A 67-residue minibinder against a Sphingomonas DUF600 family protein

The starting design lays two helices across a DUF600 family protein from an unclassified Sphingomonas. All structures here are predicted, and every binding outcome is computed from them rather than measured.

Target: MPNDRISQLLSLIGEILNDDTKYPIENTLLYVEVEPGMVSSDIFKDGGTNVIYRWVLSSRLTEALLDLWEAADPDKRWAEMEHVIRDGTFHAHFSYPGEIDKEEDEFERRTRIVKRYFGDRPIVYPPLPEPGQDLREFEL

Starting design: NKRFKEMIEKYKERLEKLIKKFEEFLEKDGGSKGAEETAEAYRAYIMGIILKIQLAEGMLKKEELKQ

This is the structural model for those sequences.
Amino acid sequence: MPNDRISQLLSLIGEILNDDTKYPIENTLLYVEVEPGMVSSDIFKDGGTNVIYRWVLSSRLTEALLDLWEAADPDKRWAEMEHVIRDGTFHAHFSYPGEIDKEEDEFERRTRIVKRYFGDRPIVYPPLPEPGQDLREFEL
Amino acid sequence: NKRFKEMIEKYKERLEKLIKKFEEFLEKDGGSKGAEETAEAYRAYIMGIILKIQLAEGMLKKEELKQ
Repeated sequence: MPNDRISQLLSLIGEILNDDTKYPIENTLLYVEVEPGMVSSDIFKDGGTNVIYRWVLSSRLTEALLDLWEAADPDKRWAEMEHVIRDGTFHAHFSYPGEIDKEEDEFERRTRIVKRYFGDRPIVYPPLPEPGQDLREFEL
Repeated sequence: NKRFKEMIEKYKERLEKLIKKFEEFLEKDGGSKGAEETAEAYRAYIMGIILKIQLAEGMLKKEELKQ
């Protein structure tokens, strides 16, 4: 059943996110954007007084997100997903192509969505990696 | 494996567009108060796409070696 597959993939995504040992899992937002041929995700963590943006590299997450998108019927595929972990469970919200304002800048839309979950707290960005830095530092 | 090649090209297109927007921001508003926070966000998202490209290239290589 497609709903069983979707639920299994959403749970798997949560398990992959829970493997991040650098930050608590509570109030983790995974924001996902999909275009035909591409998936892009950003992770935001609850820093208390701020929101922590994380670079997270995971082939497992990338494959799970592609599988999730492909599990939807071709005429009902989502364009964005907000996957939130809160109170020991997850909630997923899907946005479809007709619901997304094409005139809104993607950067501004992402910020607005983050504010929905975290309020007006400032977003803290990681320091830029040094040349030659081991990418495994960012892997899950 | 054609999937990962397409994904890499899409990331590169997105990266070019974001760099161009960042350059326009710096030219237009880069000297204003508050510009440093916006610039920090741009640099982080640009680096994020660069990292995603590197991950996707690694995934492509692993898949090609299995053939």

On binder helix 1, M7, K10 and Y11 gather around target M38, while R3, R14 and K21 reach acidic target side chains. On helix 2, A41, A44 and Y45 sit against the target's aromatic patch of Y53, F107 and Y125. Further along, binder M47 and L51 cover target W55, K52 pairs with target D42, and L55 and M59 follow the target from L57 to E63. This design is the first parent sequence, and only an improvement displaces it.

Trial 1 changes K to G at position 10 and Y to K at position 45, which does essentially nothing to predicted binding. Glycine gives up the packing against target M38. The new lysine leaves target Y53 and Y125 but keeps F107, hydrogen bonds to S40 and the S41 backbone, and pairs with D42, albeit near the positive R110. Polar gains plausibly offset the lost packing.

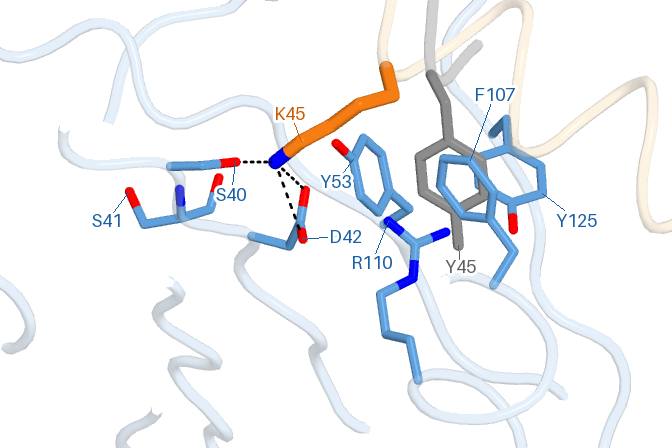
Y to K at position 45 near target S40, D42 and F107, with the old side chain gray, the new one orange and target residues blue. Here and below, any dashes link polar atoms that lie close in one sampled model; the description keeps to bonds found in a majority of the models.

In trial 2, if Y to F at position 11 and Y to L at position 45 are made, the binder is predicted to bind about equally well. Phenylalanine stays on target M38 but has no hydroxyl to bond with the V39 backbone. Leucine retains target Y53, F107 and R110, losing Y125. Neither tyrosine seems indispensable.

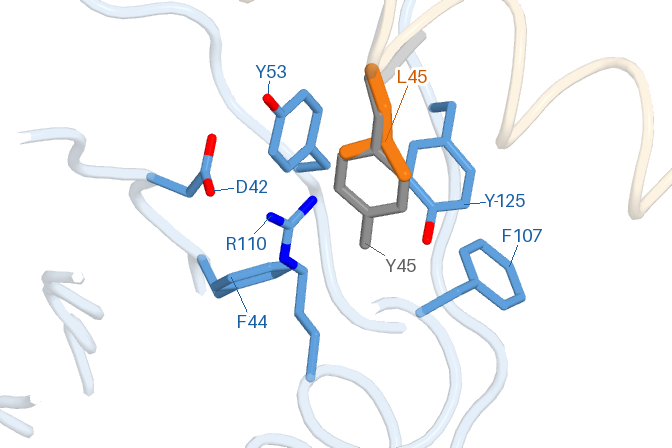
Y to L at position 45, with target Y53, F107, R110 and Y125.

Trial 3 introduces Y to I at position 11 and E to K at position 40, and the target is expected to find this a looser partner. Isoleucine keeps target M38 but loses both packing and hydrogen bonding at V39, while the lysine only grazes target Y125. Since trial 2 tolerates similar losses, the missing ring at binder position 11 or the reversed charge at 40 may be responsible.

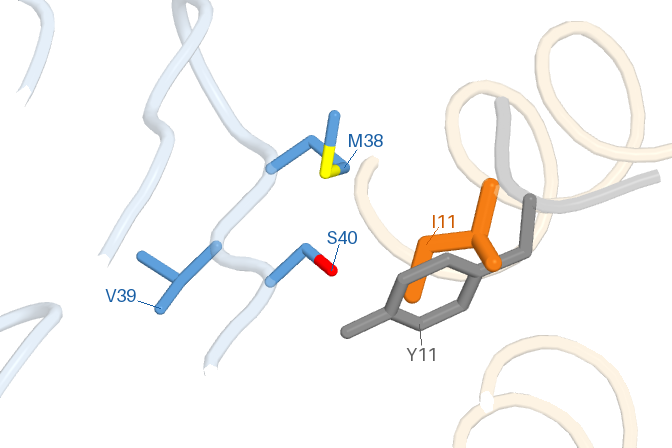
Y to I at position 11, with target M38, V39 and S40.

The trial 4 variant, M to F at position 7 with Y to V at position 45, is predicted to bind far less tightly than the parent sequence. Phenylalanine holds target T62 but leaves M38. Valine reaches only target F107, so it is probably too short to span the patch as tyrosine and leucine do, though either replacement could contribute.

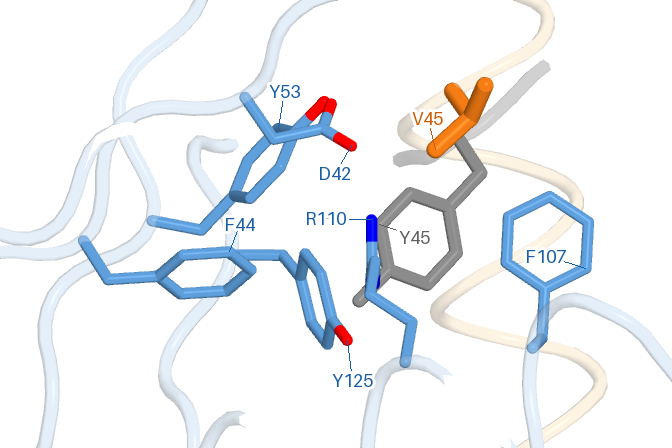
Y to V at position 45, with target Y53, F107, R110 and Y125.

Under trial 5's replacements, E to R at position 6 and A to Q at position 41, computed affinity holds steady. Arginine, like the glutamate before it, merely skims target P36 and G37. Glutamine rests on target F107 and Y125 as alanine does, suggesting spare room there but little to gain.

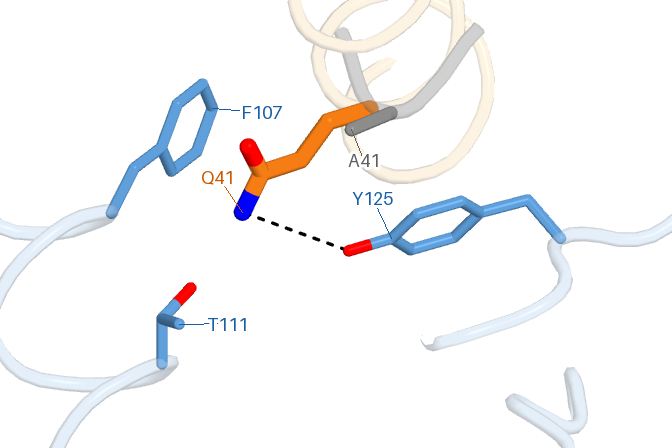
A to Q at position 41, with target F107, T111 and Y125.

With R to K at position 3 and A to E at position 44 in place, the trial 6 binder falls far below the parent sequence in predicted binding. Lysine loses the arginine's packing on target L66 and its salt bridge to E70. Glutamate preserves the backbone hydrogen bond to target W55 but loses Y53, and a carboxylate is probably costly to bury among these rings.

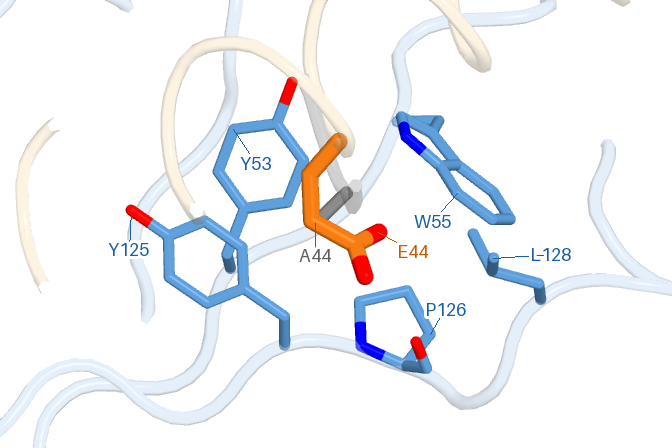
A to E at position 44, with target Y53, W55 and Y125.

Trial 7 combines R to H at position 14, Y to K at position 45 and Q to K at position 54, with essentially no effect on modelled binding. The binder shifts its pose. Histidine exchanges salt bridges with target E33 and E106 for packing on M38, and binder K54 finds no lasting partner. Binder K45 again engages target S40, S41 and D42, perhaps compensating for the lost bridges.

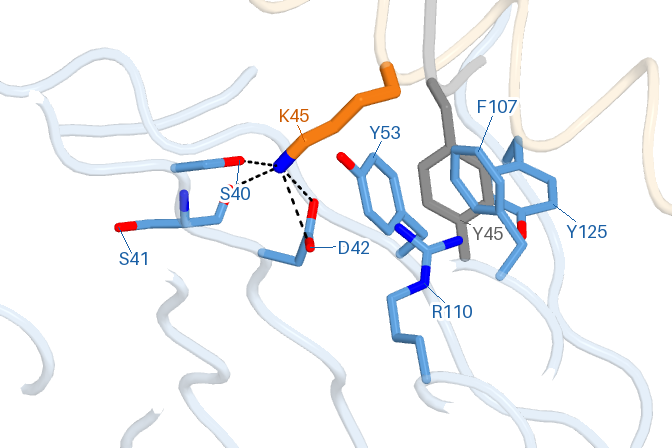
Y to K at position 45, with target S40, S41, D42 and F107.

In trial 8, if K to Q at position 21, A to V at position 41 and M to R at position 59 are made, predicted binding is worse. Glutamine drops the salt bridge to target D105, while valine keeps alanine's neighbours. Arginine pairs with target E63 but sacrifices methionine's packing along S59, T62 and E63. That new ion pair apparently cannot cover the losses.

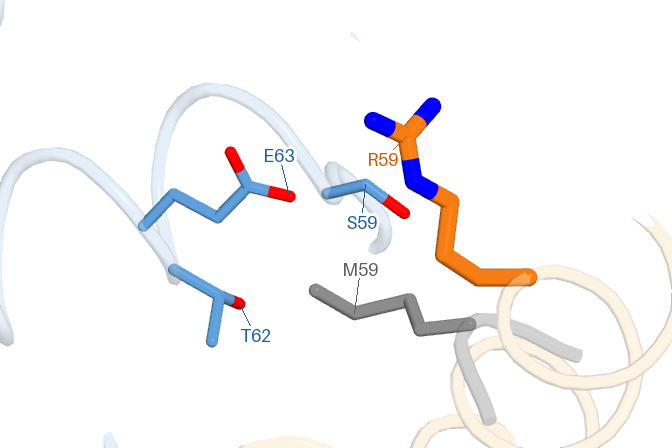
M to R at position 59, with target S59, T62 and E63.

Trial 9 builds in E to K at position 6 and M to L at position 7, and the target is expected to find this a tighter partner. Lysine settles against target G37, which glutamate hardly reaches. Leucine keeps target M38 while releasing T62, and binder F4 now meets target E63. A closer fit at the loop may explain the gain, though neither replacement is tested alone. Both carry forward into the new parent sequence.

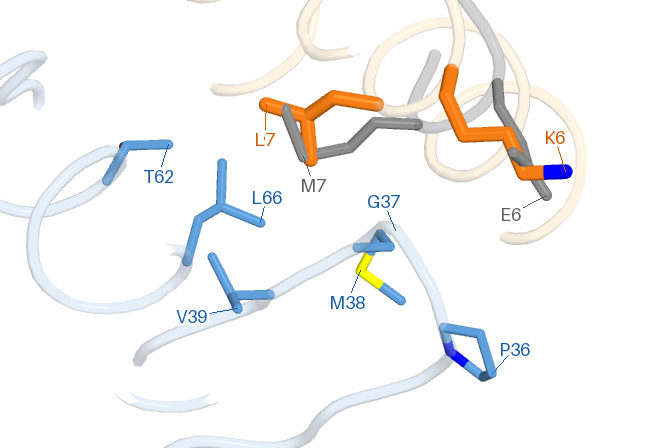
E to K at position 6 and M to L at position 7, with target G37, M38 and T62.

The trial 10 variant, with R to K at position 43, A to G at position 44 and L to I at position 55, is predicted to bind far less tightly than this parent sequence. Each replacement removes packing. Lysine lets go of target L128, glycine lacks the methyl that meets target Y53 and Y125, and isoleucine keeps target L57 but loses S58 and S59. The backbone hydrogen bond to target W55 survives, which points toward lost side-chain fit as the cause.

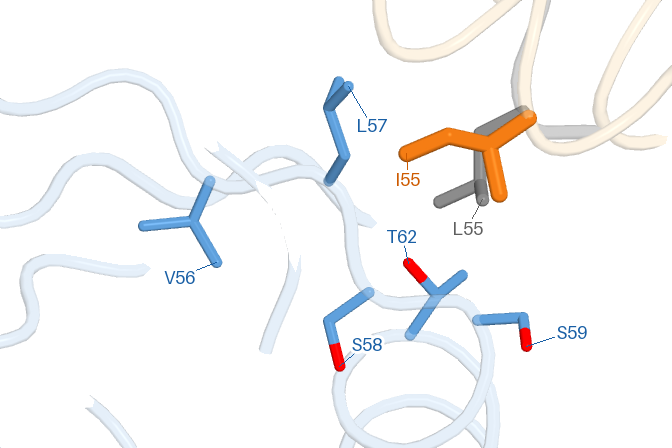
L to I at position 55, with target L57, S58 and S59.

Under K to Q at position 10 and K to R at position 52, in trial 11, computed affinity goes down. Glutamine trades the parent sequence's salt bridge with target E35 for a hydrogen bond to the P36 backbone. Arginine still bonds to the target's S41 backbone but loses S40 and the salt bridge with D42. Its broader head may fit poorly despite carrying the same charge.

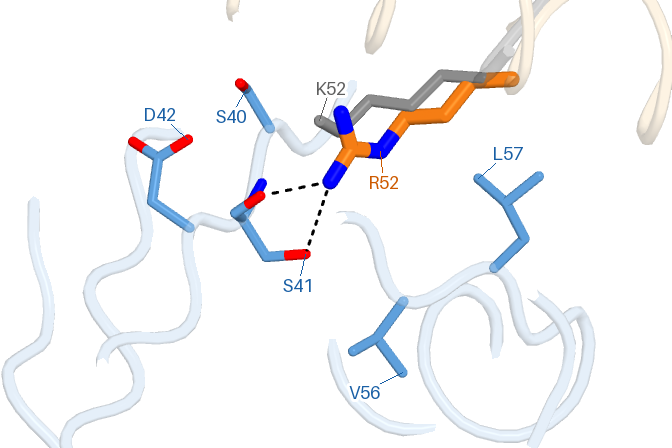
K to R at position 52, with target S40, S41 and D42.

With Y to D at position 45 and L to I at position 51, the trial 12 binder is predicted to underperform the parent sequence. Aspartate pairs with target R110 and hydrogen bonds to Y53, but it also sits near target D42, where repulsion may outweigh those gains. Isoleucine stays on target W55 and swaps L135 for L57, so it may share the blame.

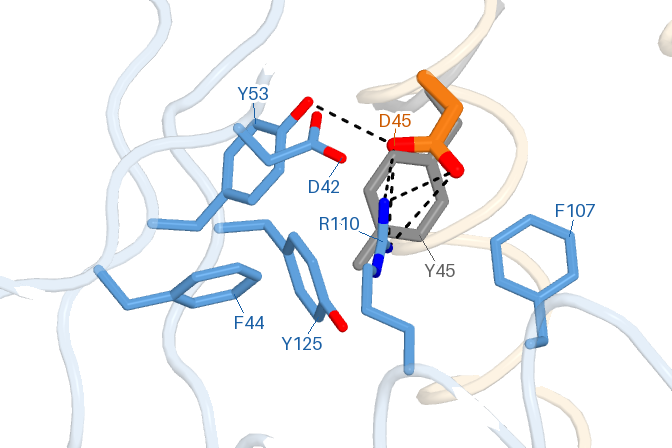
Y to D at position 45, with target D42, Y53, F107 and R110.

Trial 13 changes L to T at position 7 and L to Y at position 51, which sharply reduces predicted binding. Threonine hydrogen bonds to the target's G37 backbone but abandons M38. Tyrosine actually touches more of the target, adding L57 and P129 to W55 and L135. The contacts alone do not explain so large a drop, although the ring may crowd the site.

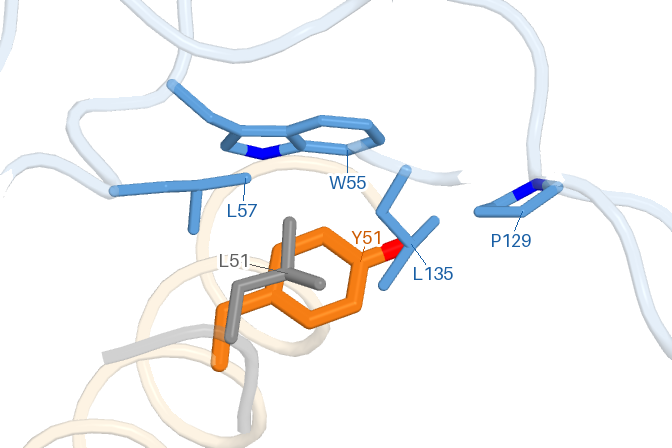
L to Y at position 51, with target W55, L57, P129 and L135.

In trial 14, if Y to V at position 42, R to F at position 43 and Y to I at position 45 are made, the binder is expected to bind worse. Valine and phenylalanine preserve contact with target F107 and L128, respectively. Isoleucine holds target F107 and R110 but loses D42, Y53 and Y125. Alongside trials 2 and 4, this suggests that beta-branched side chains suit position 45 less well than leucine does.

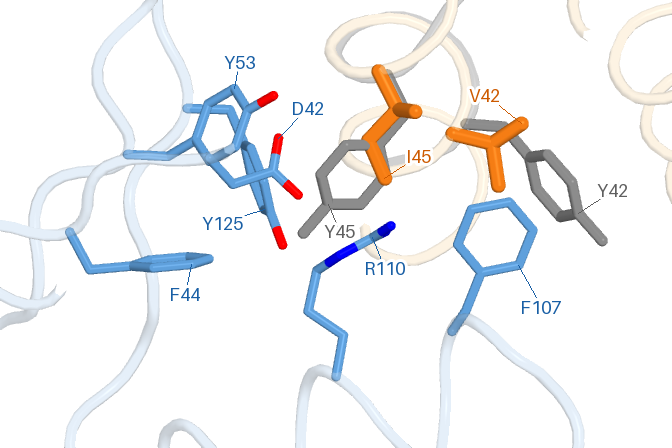
Y to I at position 45 and Y to V at position 42, with target Y53, F107 and R110.

Trial 15 introduces K to G at position 10, E to A at position 40 and Y to K at position 45, and the target is predicted to find this a tighter partner. Glycine loses the bridge to target E35 and only brushes M38, while alanine keeps target Y125 without carrying a charge. Lysine now bridges target E33 as well as D42, bonds to S40 and lies against F107. The replacements at 10 and 45 are neutral together in trial 1, so the gain presumably depends on binder A40, the inherited K6 and L7, or their combination. All three replacements join the parent sequence.

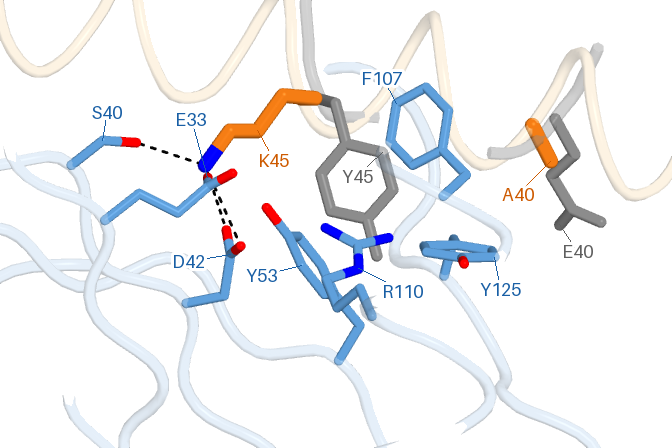
Y to K at position 45 and E to A at position 40, with target E33, D42, F107 and Y125.

The trial 16 variant, with E to G at position 37, A to V at position 44 and Q to K at position 54, is expected to bind less tightly than the parent sequence. Binder positions 37 and 54 have little target contact before or after. Valine adds packing on target W55 and P126 but loses the backbone hydrogen bond to W55, perhaps by holding the helix away. Glycine may also destabilize that helix.

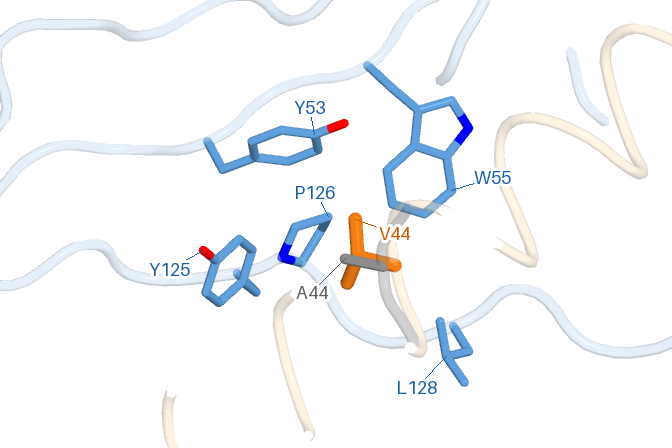
A to V at position 44, with target Y53, W55, Y125 and P126.

The best design comes from trial 15. It differs from the start by K6, L7, G10, A40 and K45, and is predicted to bind better, with a confidently modelled interface.

Final design: NKRFKKLIEGYKERLEKLIKKFEEFLEKDGGSKGAEETAAAYRAKIMGIILKIQLAEGMLKKEELKQ

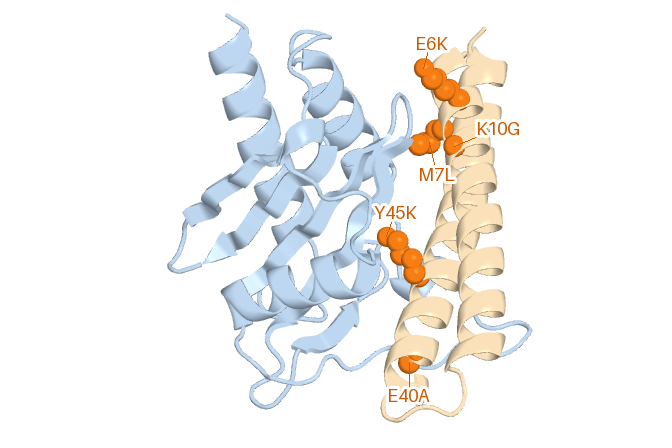
The final complex, with the target pale blue, the binder pale orange and side chains that differ from the start as orange spheres.

Since every trial changes several residues, the preferences at individual positions are inferences. On binder helix 1, the predictions favor lysine at 6 beside target G37, leucine at 7 and an aromatic ring at 11 against target M38, and arginine at 3 facing target E63, D67 and E70. Binder R14 and K21 add salt bridges, while position 10 can do without a side chain.

On helix 2, they favor alanine at 40 and especially at 44, close against target Y125, and lysines at 45 and 52 facing the target strand from S40 to D42. Tyrosine or leucine also serves at 45. Methionines at 47 and 59 and leucines at 51 and 55 supply the packing from target W55 to E63. The predictions argue against resizing binder A44, placing aspartate or a beta-branched residue at 45, or using tyrosine at 51, and they urge caution even with conservative replacements such as isoleucine at 51 or 55 and arginine at 52.